Researcher: An arginine projects from a loop of our target, the probable GTP-binding protein EngB from Sulfobacillus, at a site built mostly of loops.

The target sequence is: MAHHTKTGGSRGGLVASALSFEEMPTNGWTEVAFMGRSNAGKSSLINALLGARVAHVSNTPGRTQRMNFFAMVQWYLVDLPGFGYAKVSKSDRVRFGQAVEQYLTQRQPLVAGVLIQDARRDPQEEEHMVVDWANSRNILLVVVASKIDRMNRTEQQERQSVLDAQYGRRVLLVSNRTGEGVPAVREAIKGLGLLL

The starting minibinder, 83 residues long, is: MKSLEEEIIEKASKIPGELLEFESKKGKKYLAELDEDDKGKPYLQVEDKKTGEYIIIEVKNPGNYTKEELESIKKKIREFKNN

Predicted complex (target, then binder):
Amino acid sequence: MAHHTKTGGSRGGLVASALSFEEMPTNGWTEVAFMGRSNAGKSSLINALLGARVAHVSNTPGRTQRMNFFAMVQWYLVDLPGFGYAKVSKSDRVRFGQAVEQYLTQRQPLVAGVLIQDARRDPQEEEHMVVDWANSRNILLVVVASKIDRMNRTEQQERQSVLDAQYGRRVLLVSNRTGEGVPAVREAIKGLGLLL
Amino acid sequence: MKSLEEEIIEKASKIPGELLEFESKKGKKYLAELDEDDKGKPYLQVEDKKTGEYIIIEVKNPGNYTKEELESIKKKIREFKNN
């Protein structure tokens, strides 16, 4: 089966690719979920945090929407499918896939989330739902404003102020292309007691 | 007179990497960007500004589209608009 992949012992290796709780790890390790619209830079941020090219986003049309578990030092980085892609039928409309919604609402080892927001865009329904989920479960949500290299410093500061207000929390400015801001995300994860 | 689809394709291809705003005759607003993935493959993203719903269209010849590619891209944008 493809829901569990054994790696050569490297930290950051994919250990499960799940559509259901049955396919997820059972050892009770803490989980941090990475979320965002496709093309917001989620995979790039994950790879920058891991120092390797291990995250591969499978959000292309017609692909199965799986949740990818990467083993860290006694915790999992969980890469959720990107959202916002137009191929979802209105007759089948779930704001997230059913498996992802169940994961976010019911998964006990899940303790925090990282939401990637393209700094040039505003949050929409799905981002608001992520914020509501984090509030309802009283868990930490780190919001990352990505692709800041597409803007000058003044624009970055203006967008940060707007996004701070929209999210009701300080967003972290990041460019995966230049590496700017990635250390701040790493420190937020370390603040949870989790080693990268 | 250019359709919204033609305007999106033309302007986004002229200024790759820039997020551009477009408005339909009915006042519906869209964002579009021609960008490259981490392997250098070009794509056109078209997004409903109000909802954030979007599509990704892989393109082969940005700025120099064949007639067939141009019609394929227009069709995908039209289908997204009408969804």

How do they meet?

Modeller: That arginine, target Arg121, touches binder Leu19 and Glu47. Binder Glu33 and Asp35 pair with nearby arginines, while the fourth strand runs along target Gly84 to Ala86. All structures and binding effects here are computed predictions, not laboratory measurements. Each variant is compared with the parent, the best design so far.

Researcher: Can Thr51Ser be regarded as beneficial for binding?

Modeller: No, it is predicted to be inconsequential. With or without its methyl group, this loop residue only grazes target Arg37, Gln124 and Glu126. Thr51 stays.

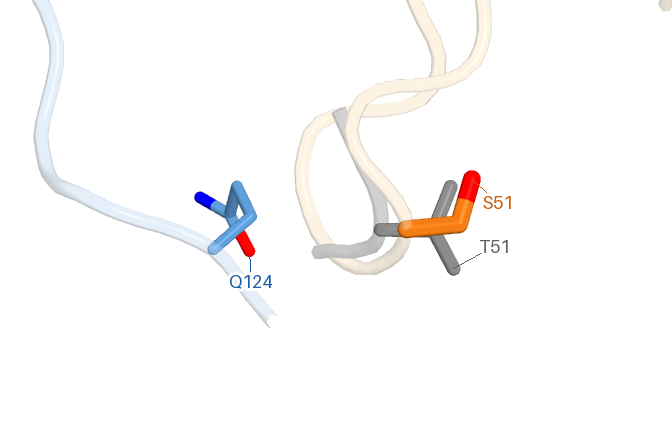
Thr51Ser near target Gln124, with the old side chain gray, the new one orange and the target blue. In every panel, a dashed line is a polar contact in that particular model; the description keeps to bonds found in a majority of the models.

Researcher: Tell me whether Glu53Phe binds better or worse than the parent.

Modeller: Neither; predicted binding looks about equal. This fourth-strand position trades contact with target Ala86 for Gly84, Arg93 and Arg95. Binder Tyr54 loses its hydrogen bond to the backbone of target Ser38, perhaps offsetting any gain. The parent stands.

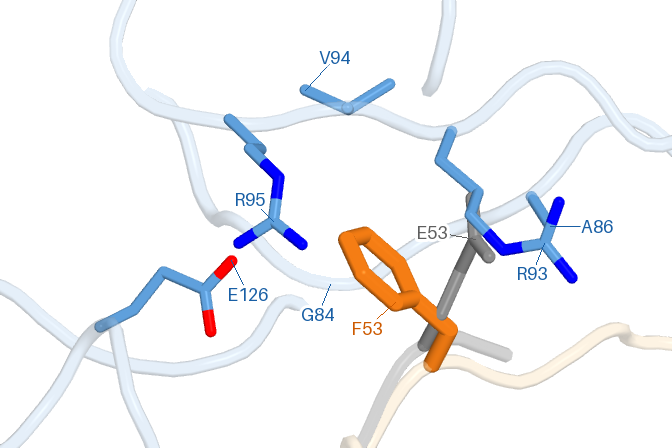
Glu53Phe with target Gly84, Ala86, Arg93 and Arg95.

Researcher: How would you characterise the impact of Gln45His?

Modeller: The modelled bound state is essentially unaltered. On the third strand, histidine preserves glutamine's hydrogen bond to target Asn39 and also rests against it, with no evident benefit. Gln45 stays.

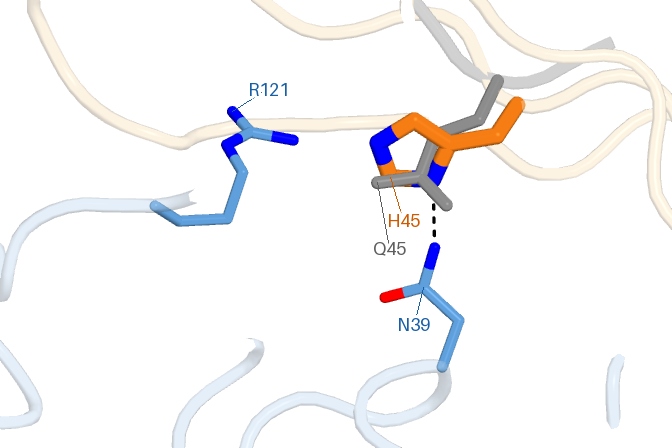
Gln45His with target Asn39 and Arg121.

Researcher: Does Tyr43Arg/Gly52Tyr help engage the target?

Modeller: No, it is predicted to be detrimental. In the parent, third-strand Tyr43 lies against target Asn39, and the backbone of fourth-strand Gly52 hydrogen-bonds to target Arg37. The variant cannot be placed reliably, so its contacts cannot tell us which mutation is responsible.

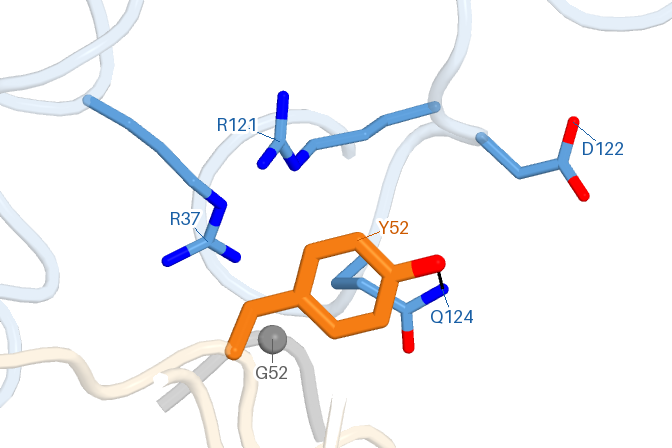
Gly52Tyr with target Arg37, Arg121 and Gln124.

Researcher: Does Gly17His/Glu53Leu leave binding better or worse?

Modeller: Better, by prediction, and this becomes the parent. Loop residue 17 goes from skimming target Arg120 and Arg150 to packing against Arg150, while Leu53 leans on target Arg93 instead of Ala86. Both side chains offer surfaces that an arginine can lie along, so either could contribute.

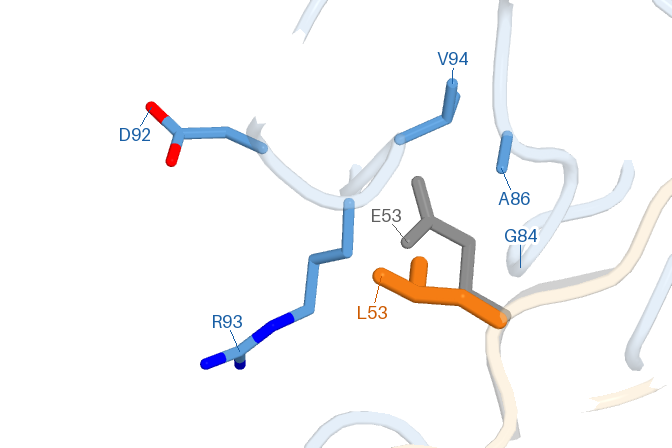
Glu53Leu with target Gly84, Ala86 and Arg93.

Researcher: What does Lys50Arg do to the bound state?

Modeller: It leaves predicted stability about the same. Either side chain gives this loop a positive charge and scarcely reaches target Gln124. Lys50 is retained.

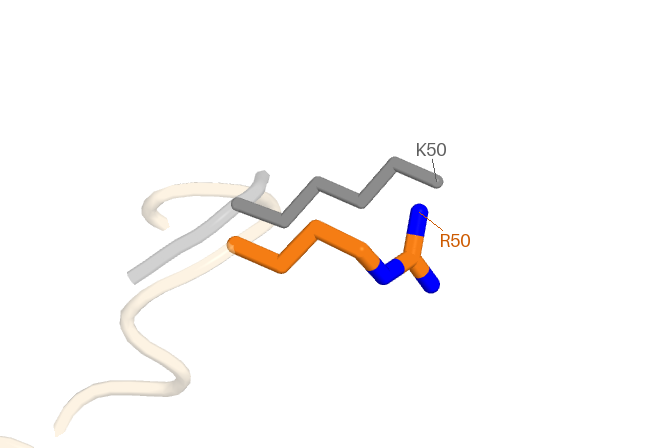
Lys50Arg, with no target residue close enough to be drawn.

Researcher: Can His17Trp/Leu19Trp be considered beneficial?

Modeller: No, it is expected to weaken binding. These loop residues keep their target partners, Arg150 for position 17 and Arg120 and Arg121 for position 19, and Trp17 adds a backbone hydrogen bond to Arg120. However, binder Glu47 stops packing against Arg121. The bulky rings may disturb the arginines' arrangement, and neither is kept.

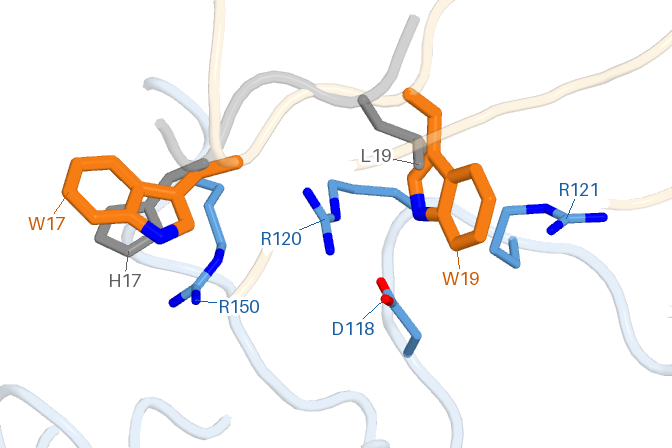
His17Trp/Leu19Trp with target Asp118, Arg120, Arg121 and Arg150.

Researcher: Is binding better or worse with Asp35Trp/Gly52Tyr?

Modeller: Far worse in the prediction, with no dependable bound arrangement. Tryptophan removes the second-strand charge that pairs with target Lys147 and Arg150, and tyrosine may fit poorly where glycine's backbone meets target Arg37. Both variants containing Gly52Tyr fare badly, but neither isolates it.

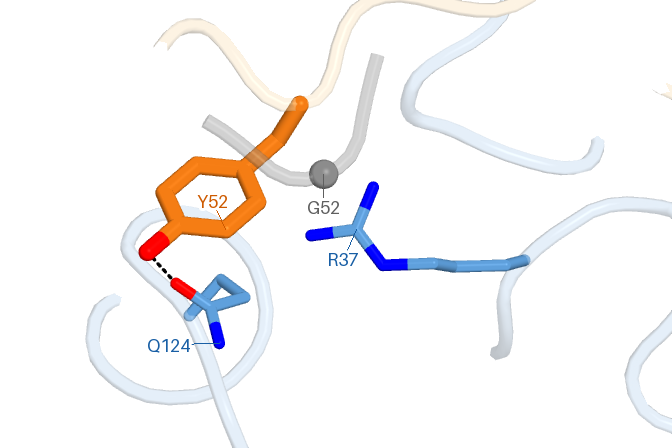
Gly52Tyr with target Arg37 and Gln124.

Researcher: How does Glu47Gln/Ile56Met affect the bound state?

Modeller: It is predicted to be stabilised, and both mutations carry forward. On the third strand, Gln47 replaces a salt bridge to target Arg121 with a hydrogen bond, and binder Glu33 gains a salt bridge to that arginine. On the fourth, flexible Met56 lies against target Tyr85, as isoleucine does. The credit cannot be divided.

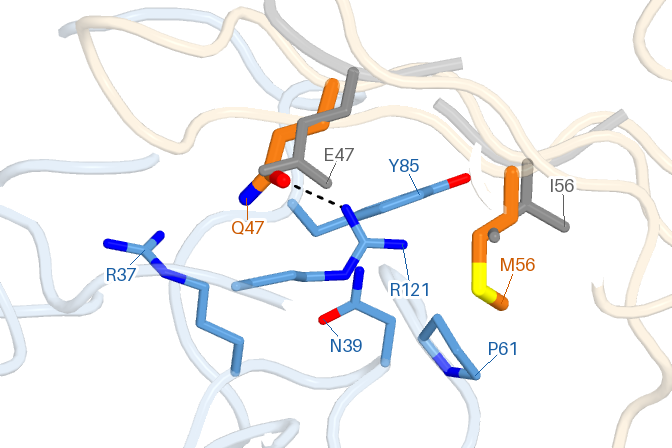
Glu47Gln/Ile56Met with target Pro61, Tyr85 and Arg121.

Researcher: Is Glu33Asn/Tyr54Arg good for engagement?

Modeller: No, it is predicted to be severely detrimental, and its placement is uncertain. In the parent, second-strand Glu33 pairs with target Arg120, Arg121 and Arg150. Fourth-strand Tyr54 nestles against target Ser38, Asn39, Gly84 and Tyr85, hydrogen-bonding to Ser38. Removing the acid or replacing the ring with a positive charge could each be costly at so basic a site.

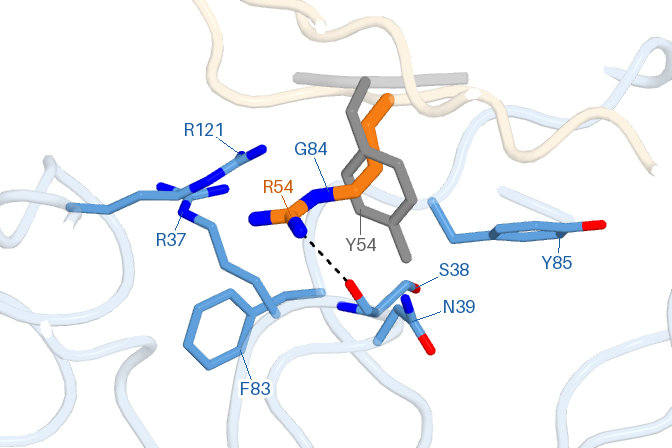
Tyr54Arg with target Arg37, Ser38, Asn39, Gly84 and Tyr85.

Researcher: Tell me how Leu19Asp/Lys50Arg compares with the parent.

Modeller: Predicted binding is far worse. Asp19 forms a salt bridge with target Arg121 but gives up leucine's packing against Arg120 and Arg121, while Arg50 only brushes target Gln124. Since Lys50Arg alone is neutral in an earlier parent, Leu19Asp is the likelier cause, perhaps because the arginines' hydrocarbon stems lose their nonpolar cover.

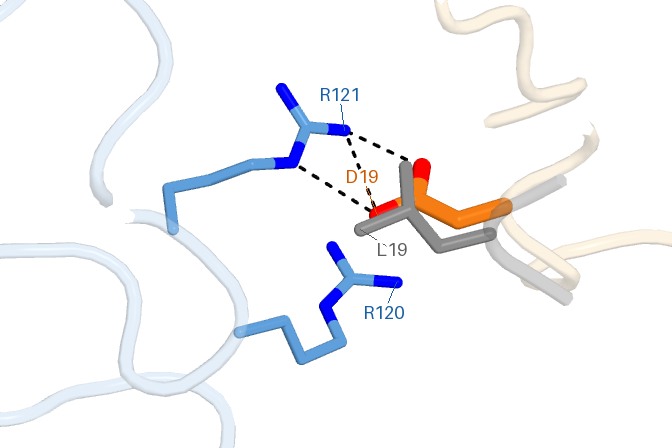
Leu19Asp with target Arg120 and Arg121.

Researcher: How would you describe the impact of His17Gly/Gln47Glu?

Modeller: The modelled complex is destabilised, so the parent stays. Gly17 keeps a backbone hydrogen bond to target Arg120 but has no side chain to lay against Arg150. Glu47 returns to a salt bridge with target Arg121, while binder Gln45 loses its hydrogen bond there. Either reversal could matter.

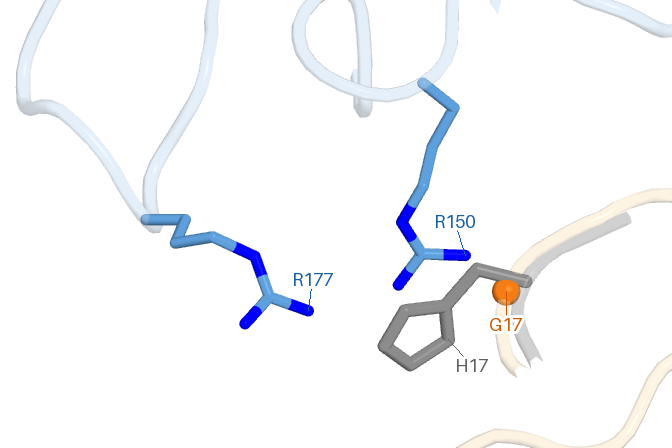
His17Gly with target Arg150 and Arg177.

Researcher: Can Gln45Asp be regarded as beneficial?

Modeller: Yes, it improves predicted binding and joins the parent. Asp45 keeps the hydrogen bond and packing with target Asn39, and turns a hydrogen bond with target Arg121 into a salt bridge. The likely advantage is negative charge, which neither glutamine nor histidine supplies.

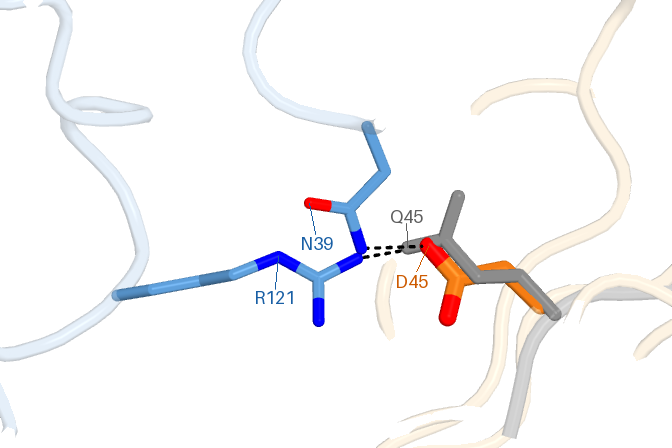
Gln45Asp with target Asn39 and Arg121.

Researcher: Does Met56Arg bind better or worse?

Modeller: Worse, according to the prediction. Methionine sits against target Tyr85, whereas arginine makes only glancing contact with it and Asn59. Binder Asp45 also loses its salt bridge to target Arg121. The tyrosine seems to prefer a nonpolar neighbour, and Met56 stays.

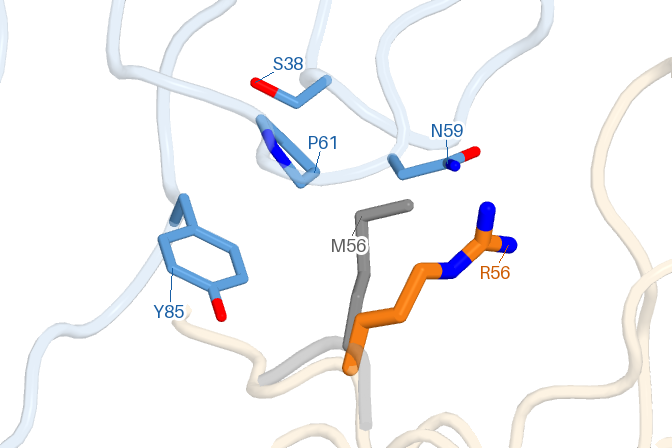
Met56Arg with target Asn59, Pro61 and Tyr85.

Researcher: What is the effect of Leu19Tyr/Asp35Ile on the bound state?

Modeller: It is predicted to be greatly destabilised, with no trustworthy arrangement to inspect. Isoleucine cannot reproduce Asp35's salt bridges to target Lys147 and Arg150, and tyrosine may fit against target Arg120 and Arg121 less well than leucine. Their separate costs are unknown.

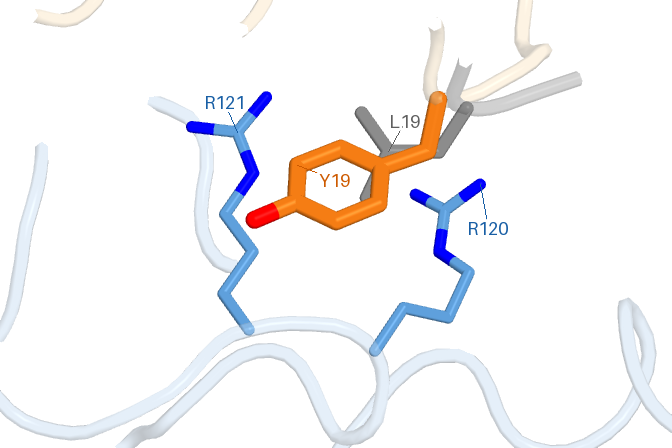
Leu19Tyr with target Arg120 and Arg121.

Researcher: Does Glu18Lys/Asp35Phe benefit engagement?

Modeller: No, it is computed to be strongly detrimental. Loop residue 18 hardly reaches target Arg120 either way, while Phe35 forfeits the salt bridges to target Lys147 and Arg150 and finds no lasting partner. That loss is a plausible cause, though the charge reversal at position 18 could also hurt.

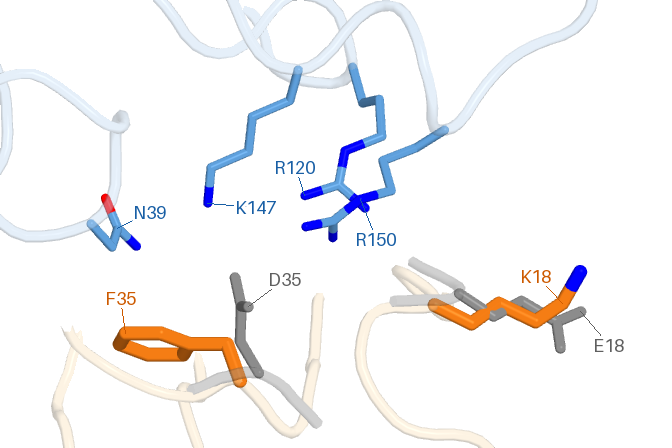
Glu18Lys/Asp35Phe with target Arg120, Lys147 and Arg150.

Researcher: Which design comes out best overall?

Modeller: The one carrying Gly17His/Gln45Asp/Glu47Gln/Glu53Leu/Ile56Met. It is predicted to bind far better than the start, with a confidently modelled interface.

Its sequence is: MKSLEEEIIEKASKIPHELLEFESKKGKKYLAELDEDDKGKPYLDVQDKKTGLYIMIEVKNPGNYTKEELESIKKKIREFKNN

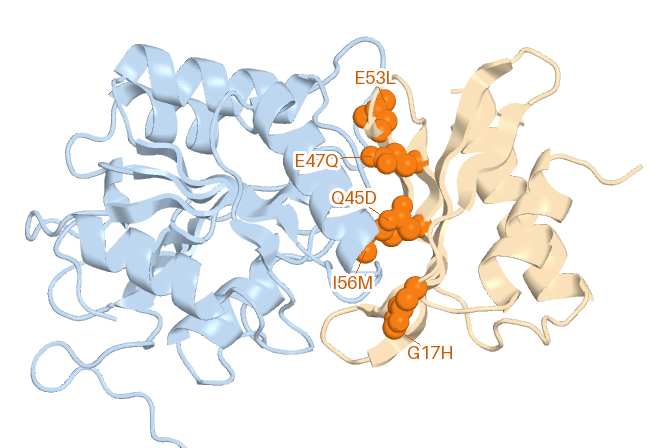
The whole final complex, with the target pale blue, the binder pale orange and side chains that differ from the start as orange spheres.

Researcher: So what does this target want from a binder?

Modeller: The predictions favor well-placed acids facing its basic loops: binder Glu33 against Arg120, Arg121 and Arg150, Asp35 against Lys147 and Arg150, and Asp45 against Arg121 and Asn39. Around those arginines they favor uncharged partners in binder His17, Leu19 and Gln47, so extra negative charge does not help everywhere.

On the fourth strand, they favor keeping Gly52 beside target Arg37, and Tyr54, which hydrogen-bonds to target Ser38 and pairs backbone to backbone with Gly84 and Ala86. Nonpolar binder Leu53 and Met56 cover target Arg93 and Tyr85.

They argue against arginine at 56 and, less certainly because the mutations come in pairs, against removing the acids at 33 or 35, putting an acid or large ring at 19, adding bulk at 52, or replacing Tyr54 with a positive charge.